A loop asparagine, flanked by a tyrosine and a histidine, marked the binding site on the target, a KOW domain-containing protein from Intramacronucleata. The binder was an antibody Fv. All structures and binding effects were computed rather than measured.

Target sequence: MGKIMKPGRVVILLAGRHAGKKAIIVRQHDDGKKDKKFAHALVAGIERNPLKVTGRMSQKKIARRSKVKPFVKLVNYNHLMPTRYLVATEIDLKTSVSEDKLANKESRKQMKREVRKLFEEKYNNPAPKSDKTNHVGFFFKKLRF

Starting design: VH: EVQLVESGGGLIQPGGSLRLSCAASGLTFSSNFMHWVRQAPGKGLEWVSVLHPNGRTRYADSVKGRFTISRNNSKNTLYLQMNSLRAEDTAIYYCARLHMGSLDSWGQGTLVTVSS VL: DIQMTQSPSSVSASVGDRVTITCRASQGDINFLAWYQQKPGKAPQLLIYAVDYRPSGVPPRFSGSGSGTDFTLTITSLQPEDFASYYCQQASLLLLITFGGGTKVEIK

Predicted complex (target, then binder):
């Protein structure tokens, strides 16, 4: 029986500045750490979703409106709701996102740029087929609470 | 280790009021979703109310306008104020903590009997 | 609100039997389903969460399955201590929760 909180799990934040936003678990700490003794996870998510685009728009306008604003942070499990959606193979954040990059303003900026690039690539080039529900599509869809 | 202990149940006449308490240890309310769930004698479980970490509340239709969920963070105590009580409110009342989409910690319950 | 229809309402079985309990959701927009065990005179206890995940300390003879609107709790070798009532609980993406009507399992 596998763990529900694992890399690639789509979660919804339940509190704080990003309440209602979706994120992907990058790394879980089920037992916590010595400086954070509660269960928590490193997550990367979407702070601002892409805007809608139409066929009448120019390629420049479409590119601008397809931008994603990401966030990366550590979140207490109590402030995460897991979803049934798992995107581990489609969106791999292991090389771009790590906790040590959160400690420094410049490394954090660089990490967010890499995450934005990856999210925008997956948003703009969706996988054509899946046997199951559109897990990547759910991640980019705006939820209304 | 999370522990929840309810108190304040008893016998009350219809139309009366009663306030239930749930003393918590091993958690803080600003980080947890807290629920009240009740069970009438011989019946199933019925959700009553939720208090969000941010203070938002929701209620079952059967108690809306009559019951109020609240907390005192410094005492680490959850409350259920029950007004205009009816016979059908007779039940054991449990407080419970939502964790990862399920109620993983429950108190022992406190009995409320509404009878003439 | 999403209604949960749980069946059967009761079952009488022998030690060692396989017991199956089902829950059906009235709508397919639930996120996860949990199962609870309640022994007489005691508070409910979480048995299965997120459809098929077993918390630490829950015996492996308990398993959950299902998707969409149809969900199942299975006890593969019923033991005397499994005499209890069982409830399903749905959670939606909007954090609404609803319980099924319950199933009483009686050991012969």
């Amino acid at each position: 029986m596998g763990k529900i909180m694992k890399p690639g799990r789509v979660v919804i934040l339940l509190a704080g500045r990003h309440a209602g936003k979706k994120a992907i678990i990058v790394r879980q700490h089920d037992d916590g750490k010595k400086d954070k003794k509660f269960a928590h996870a490193l997550v990367a998510g979407i702070e601002r979703n892409p805007l809608k685009v139409t066929g009448r728009m120019s390629q420049k306008k479409i590119a601008r409106r397809s931008k994603v604003k990401p966030f990366v942070k550590l979140v207490n499990y109590n402030h995460l709701m897991p979803t049934r959606y798992l995107v581990a193979t489609e969106i791999d954040l292991k090389t771009s996102v790590s906790e040590d990059k959160l400690a420094n303003k410049e490394s954090r900026k660089q990490m967010k740029r890499e995450v934005r690039k990856l999210f925008e690539e997956k948003y703009n080039n969706p996988a054509p087929k899946s046997d199951k529900t559109n897990h990547v599509g759910f991640f980019f869809k705006k939820l209304r609470f | 280790e999370v522990q929840l202990v309810e108190s304040g149940g008893g016998l009350i006449q219809p139309g009366g009021s009663l306030r239930l308490s749930c003393a918590a240890s091993g958690l803080t309310f600003s980080s947890n979703f807290m629920h009240w769930v009740r069970q009438a004698p011989g019946k199933g479980l019925e959700w009553v109310s939720v208090l969000h970490p941010n203070g938002r509340t929701r209620y079952a239709d059967s108690v809306k306008g009559r019951f109020t969920i609240s907390r005192n963070n410094s005492k680490n105590t959850l409350y259920l104020q029950m007004n205009s009580l009816r016979a059908e409110d007779t039940a054991i009342y449990y407080c419970a903590r939502l964790h990862m989409g399920s109620l993983d910690s429950w108190g022992q319950g406190t009995l409320v009997t509404v009878s003439s | 609100d999403i209604q949960m229809t749980q069946s059967p309402s009761s079952v009488s079985a022998s030690v060692g039997d396989r017991v199956t309990i089902t829950c059906r959701a009235s709508q397919g927009d639930i996120n996860f389903l949990a199962w609870y065990q309640q022994k007489p005179g005691k508070a409910p206890q979480l048995l299965i969460y997120a459809v098929d995940y077993r918390p630490s300390g829950v015996p492996p003879r308990f398993s959950g399955s299902g998707s969409g609107t149809d969900f199942t709790l299975t006890i593969t070798s019923l033991q005397p201590e499994d005499f209890a009532s069982y409830y399903c609980q749905q959670a939606s993406l909007l954090l609404l929760i609803t319980f099924g009507g319950g199933t009483k399992v009686e050991i012969k």

Numbering was sequential along each chain. H: and L: denote the binder's heavy and light chains, and unprefixed residues belong to the target.

The first variant had tyrosine in place of H:Asn32, which hydrogen-bonded to Asn78 from CDR-H1, and methionine in place of L:Ser92, which grazed Met81 from CDR-L3. It was likely on par with the starting design, which was retained. The tyrosine rested against Asn78, the methionine made no lasting contact, and the pose shifted, with gains and losses that may have cancelled.

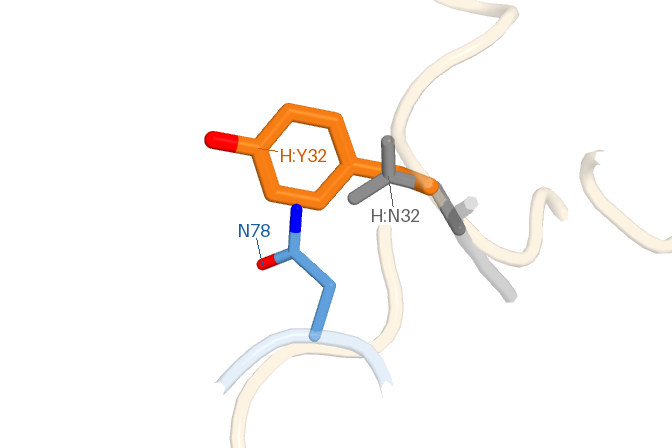
Tyrosine in place of H:Asn32 beside Asn78, with the old side chain gray, the new one orange and the target blue. The close-ups each come from a single predicted structure, whose polar contacts are dashed; the discussion ignores those that don't recur across predictions.

Next came phenylalanine in place of H:Arg97 and lysine in place of L:Arg54, arginines that only brushed Asn78 and Met1, respectively. Modelled binding held steady, and neither replacement was kept. Neither new residue engaged the target, suggesting that both positions were peripheral.

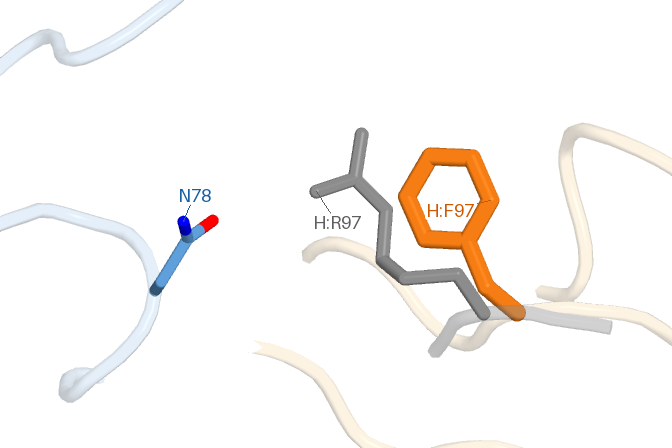
Phenylalanine in place of H:Arg97, with Asn78.

L:Tyr53, in CDR-L2, lay against the target's N-terminus from Met1 to Ile4. Lysine in its place was combined with tyrosine in place of L:Ser92, near Met81. Binding was expected to be far weaker than the starting design's. No reliable pose emerged, so repulsion of the lysine by Lys3 and Arg9, or crowding by the tyrosine, remained conjecture.

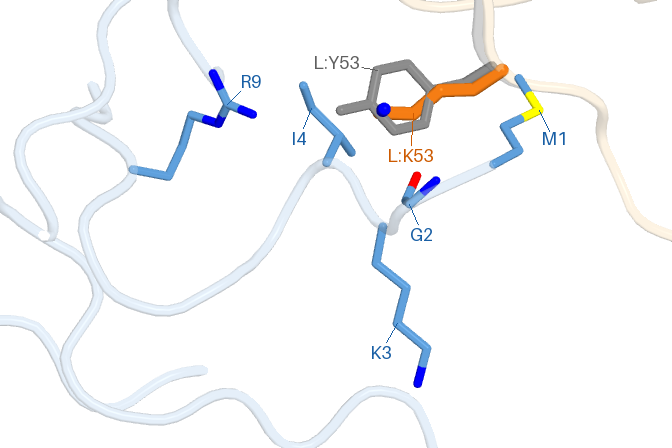
Lysine in place of L:Tyr53, overlaid on the earlier pose, with Met1 to Ile4 and Arg9.

Aspartate in place of the same L:Tyr53, with methionine in place of L:Arg54 at the edge of Met1, yielded a binder predicted to be equivalent to the start. The methionine made no stable contact, but the aspartate lay against Lys3 and hydrogen-bonded to its backbone, perhaps compensating for the lost ring.

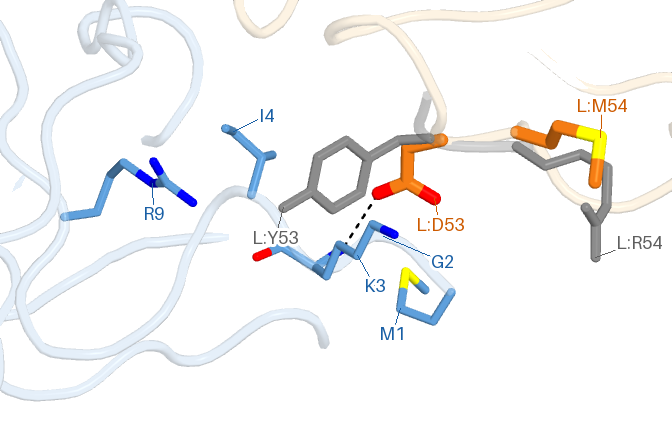
Aspartate in place of L:Tyr53 and methionine in place of L:Arg54, with Met1 to Ile4 and Arg9.

Glutamine in place of L:Tyr53 was paired with asparagine in place of H:Ser30, which skimmed His79. This variant was likely comparable to the starting design, still the best so far. The glutamine hydrogen-bonded to the Gly2 backbone, while the asparagine only grazed Leu14 and Ala15. A backbone hydrogen bond again seemed able to substitute for aromatic packing.

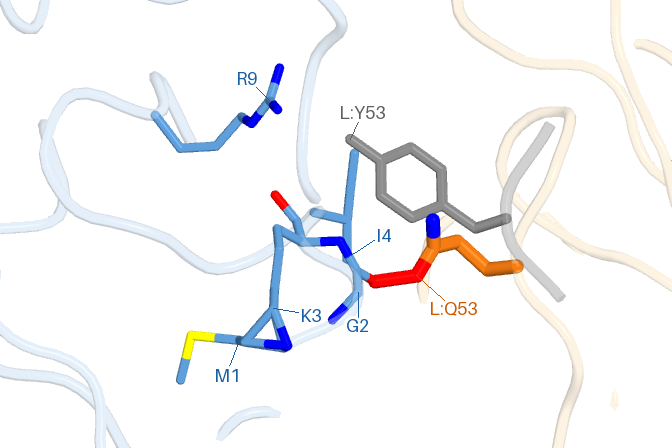
Glutamine in place of L:Tyr53, with Met1 to Ile4 and Arg9.

Valine was then tried in place of H:Pro53, a CDR-H2 residue without steady contacts, alongside leucine in place of H:Met100, which packed against Met5, Tyr77 and Pro82 from CDR-H3. Modelled binding rose, and both were carried forward. The valine reached His79, and the leucine preserved methionine's partners. Either the added contact or a less flexible side chain in that hydrophobic patch could have helped.

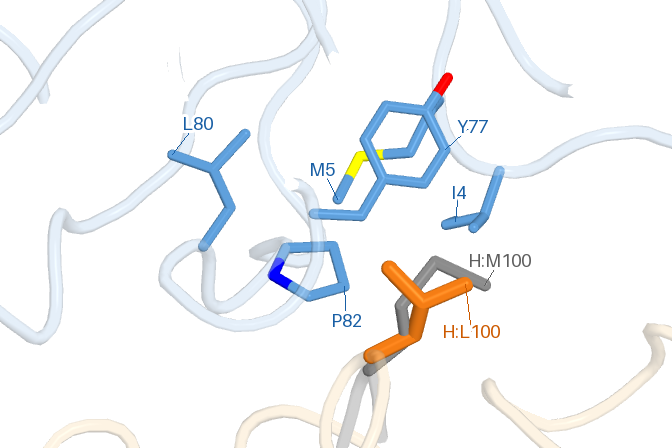
Leucine in place of H:Met100, with Ile4, Met5, Tyr77, Leu80 and Pro82.

Another variant had aspartate in place of H:Asn32, the partner of Asn78, and lysine in place of H:Phe33, which lay on Leu14. It also had leucine in place of L:Ala50, against Ile4, and tyrosine in place of L:Leu95, against Leu14, Met81 and Phe145. Binding was expected to be far weaker than that of the best design so far. The antibody adopted a different pose, with the aspartate disengaged, the leucine at Arg113, Glu114 and Lys117, and the tyrosine at Glu121 and Asn125. The lysine formed a salt bridge with Glu121 but lay near the like charge of Lys122. Bringing charge and bulk to largely nonpolar surfaces plausibly disrupted the original fit.

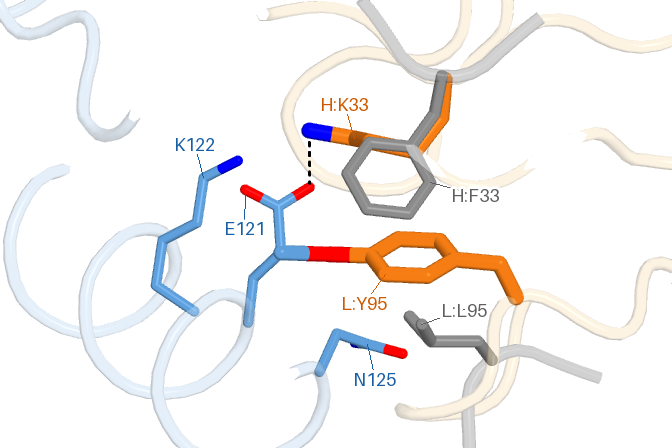
Tyrosine in place of L:Leu95 and lysine in place of H:Phe33, with Glu121, Lys122 and Asn125, and the old binder overlaid on the new pose.

Serine in place of H:Arg97, marginal to Asn78, and tyrosine in place of H:Leu100, on Met5, Tyr77 and Pro82, yielded a looser predicted binder and were discarded. The serine made no lasting contact. The tyrosine exchanged Tyr77 for Ile4, and neighbouring H:His99 lost both Tyr77 and Asn78. Despite gains elsewhere, the ring may have been too large to leave CDR-H3 seated as before.

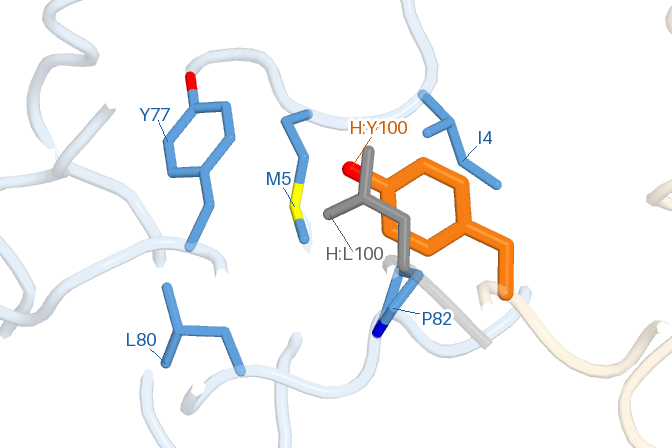
Tyrosine in place of H:Leu100, with Ile4, Met5, Tyr77, Leu80 and Pro82.

Valine in place of H:Leu100 accompanied tyrosine in place of H:His99, which packed on Tyr77 and hydrogen-bonded to Asn78. The variant likely matched the best design so far and was not adopted. Valine retained leucine's partners, consistent with a preference for non-aromatic hydrophobic residues there. The tyrosine lay against Tyr77 and Asn78, and a new bond from the H:Ser31 backbone to Asn78 possibly offset histidine's lost one.

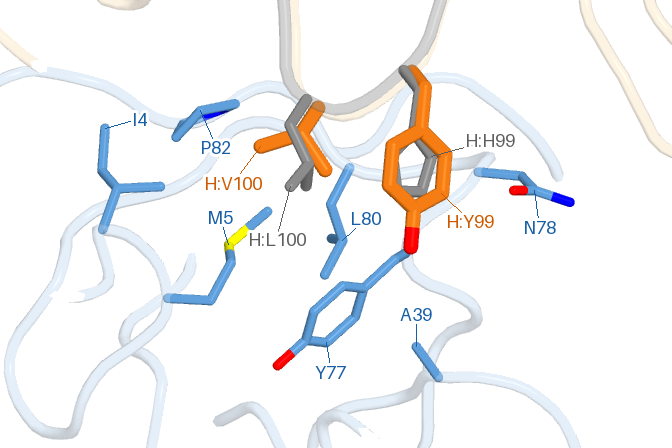
Valine in place of H:Leu100 and tyrosine in place of H:His99, with surrounding residues including Met5, Tyr77, Asn78 and Pro82.

In CDR-L1, L:Phe32 packed against Ile4, Pro82, Thr83 and Arg84. Glycine was tried in its place, with glutamine in place of L:Pro55, which had no steady contact. Binding rose in the model, and both replacements were kept. Neither new residue held a contact; L:Leu93 gained Phe145, while L:Ile30 lost its backbone hydrogen bond to Arg84. These contacts did not readily explain the improvement, although the loops may have settled differently.

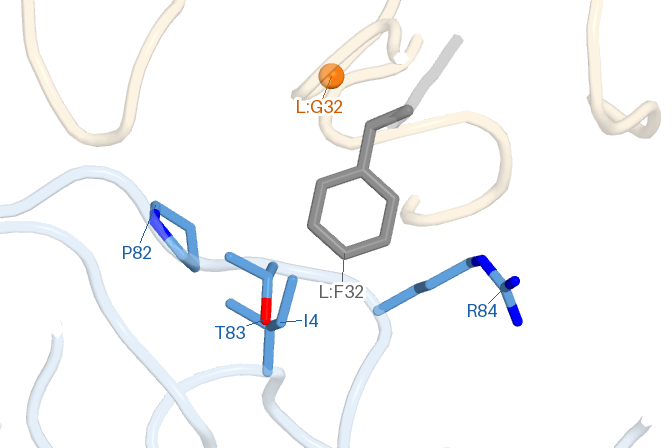
Glycine in place of L:Phe32, with Ile4, Pro82, Thr83 and Arg84.

The next variant placed lysine at H:Arg56, glycine at L:Asp29 and arginine at L:Leu94, all without steady contacts, and aspartate at L:Ser92, bordering Met81. Expected binding was level with the best design so far, which stood. The aspartate grazed Met81, the arginine grazed Phe145 and the others stayed clear, so these changes in charge probably lay too far out to matter.

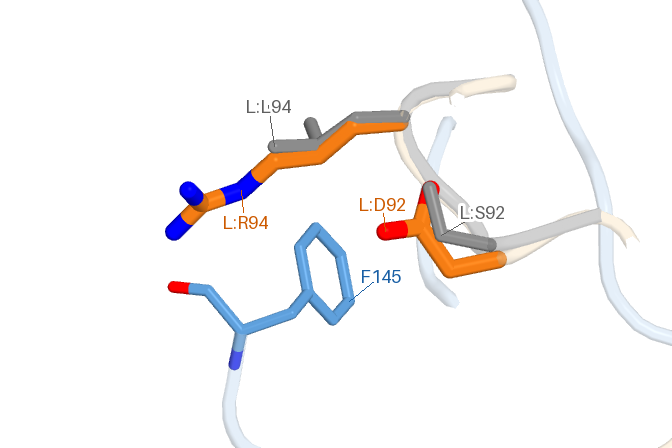
Aspartate in place of L:Ser92 and arginine in place of L:Leu94, with Phe145.

Histidine in place of H:Asn32, bonded to Asn78, was combined with valine in place of H:Gly101, which skirted Leu80 and Met81. Threonine also replaced L:Tyr53, by then packed on Ile4 and hydrogen-bonded to Arg9, and valine replaced L:Leu93, which lay against Ile12, Met81 and Phe145. Together they yielded a far looser predicted binder and were dropped. Without a credible pose, crowding at H:101 could not be distinguished from the loss of established contacts.

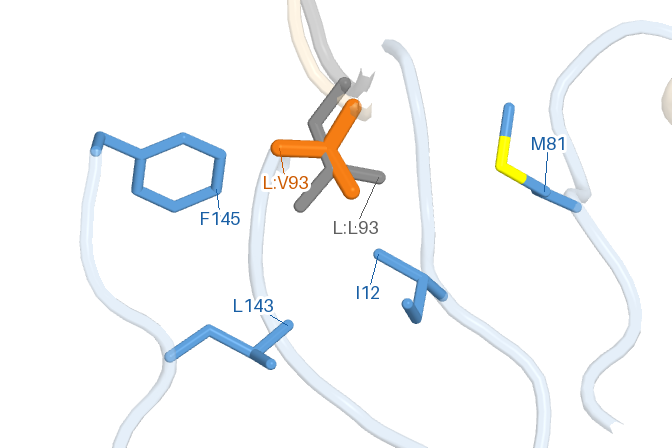
Valine in place of L:Leu93, overlaid on the earlier pose, with Ile12, Met81, Leu143 and Phe145.

A further variant had aspartate in place of H:Ser31, whose backbone bonded to His79, and leucine in place of H:His99, the partner of Tyr77 and Asn78. Serine replaced the unengaged L:Asp29, and valine replaced L:Ala91, which just reached Met81. This was likely a better binder than the best design so far, and all four replacements were carried forward. The aspartate's backbone bonded to both Asn78 and His79, the leucine covered Tyr77 and Asn78, and the serine brushed Arg84. The valine packed against Met81, and L:Ile30 gained Phe138. Fuller nonpolar packing probably contributed, though no replacement was isolated.

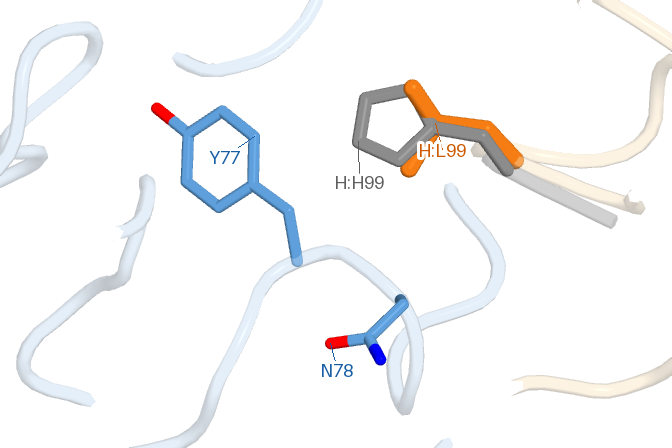
Leucine in place of H:His99, with Tyr77 and Asn78.

Alanine was tried in place of L:Val51, which lacked steady contacts, with aspartate in place of L:Ser92, beside Met81. Modelled binding was essentially unchanged, and neither was kept. The alanine stayed clear and the aspartate only grazed Met81, again suggesting tolerance at the rim.

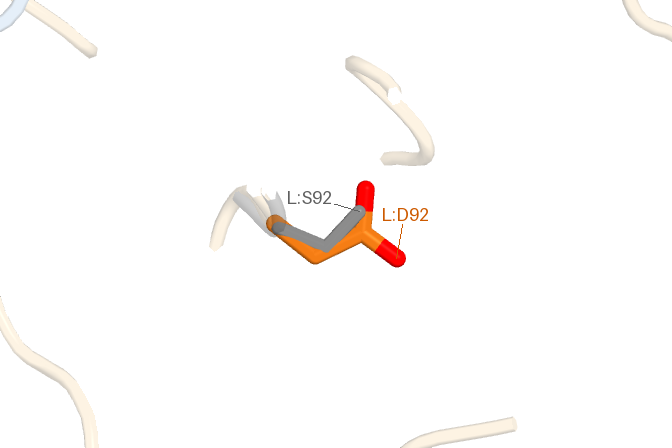
Aspartate in place of L:Ser92, with no target residue close enough to be drawn.

The best design overall had a confidently modelled interface and was predicted to bind far better than the start. It carried the replacements H:Asp31, H:Val53, H:Leu99, H:Leu100, L:Ser29, L:Gly32, L:Gln55 and L:Val91.

Final design: VH: EVQLVESGGGLIQPGGSLRLSCAASGLTFSDNFMHWVRQAPGKGLEWVSVLHVNGRTRYADSVKGRFTISRNNSKNTLYLQMNSLRAEDTAIYYCARLLLGSLDSWGQGTLVTVSS VL: DIQMTQSPSSVSASVGDRVTITCRASQGSINGLAWYQQKPGKAPQLLIYAVDYRQSGVPPRFSGSGSGTDFTLTITSLQPEDFASYYCQQVSLLLLITFGGGTKVEIK

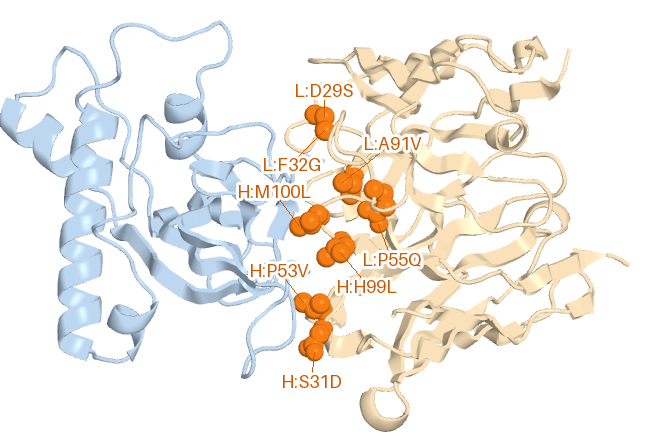
The final complex, with the target pale blue, the binder pale orange and side chains differing from the start as orange spheres.

The predictions favored hydrophobic packing around a hydrogen-bonded Asn78. The backbone of H:31 and an asparagine at H:32 supplied those bonds, while leucines at H:99 and H:100 covered Tyr77, Met5 and Pro82. Nonpolar side chains also suited H:33 and L:95 against Leu14, L:91 against Met81, L:93 against Ile12, Leu143 and Phe145, and L:30 against Ile12 and Phe138. At the target's N-terminus, L:53 accepted tyrosine, aspartate or glutamine, and L:32 needed no ring. Choices to avoid, each seen only in combination, included tyrosine at H:100, L:92 or L:95, lysine at H:33 or L:53, added bulk at H:101 and a shorter side chain at L:93.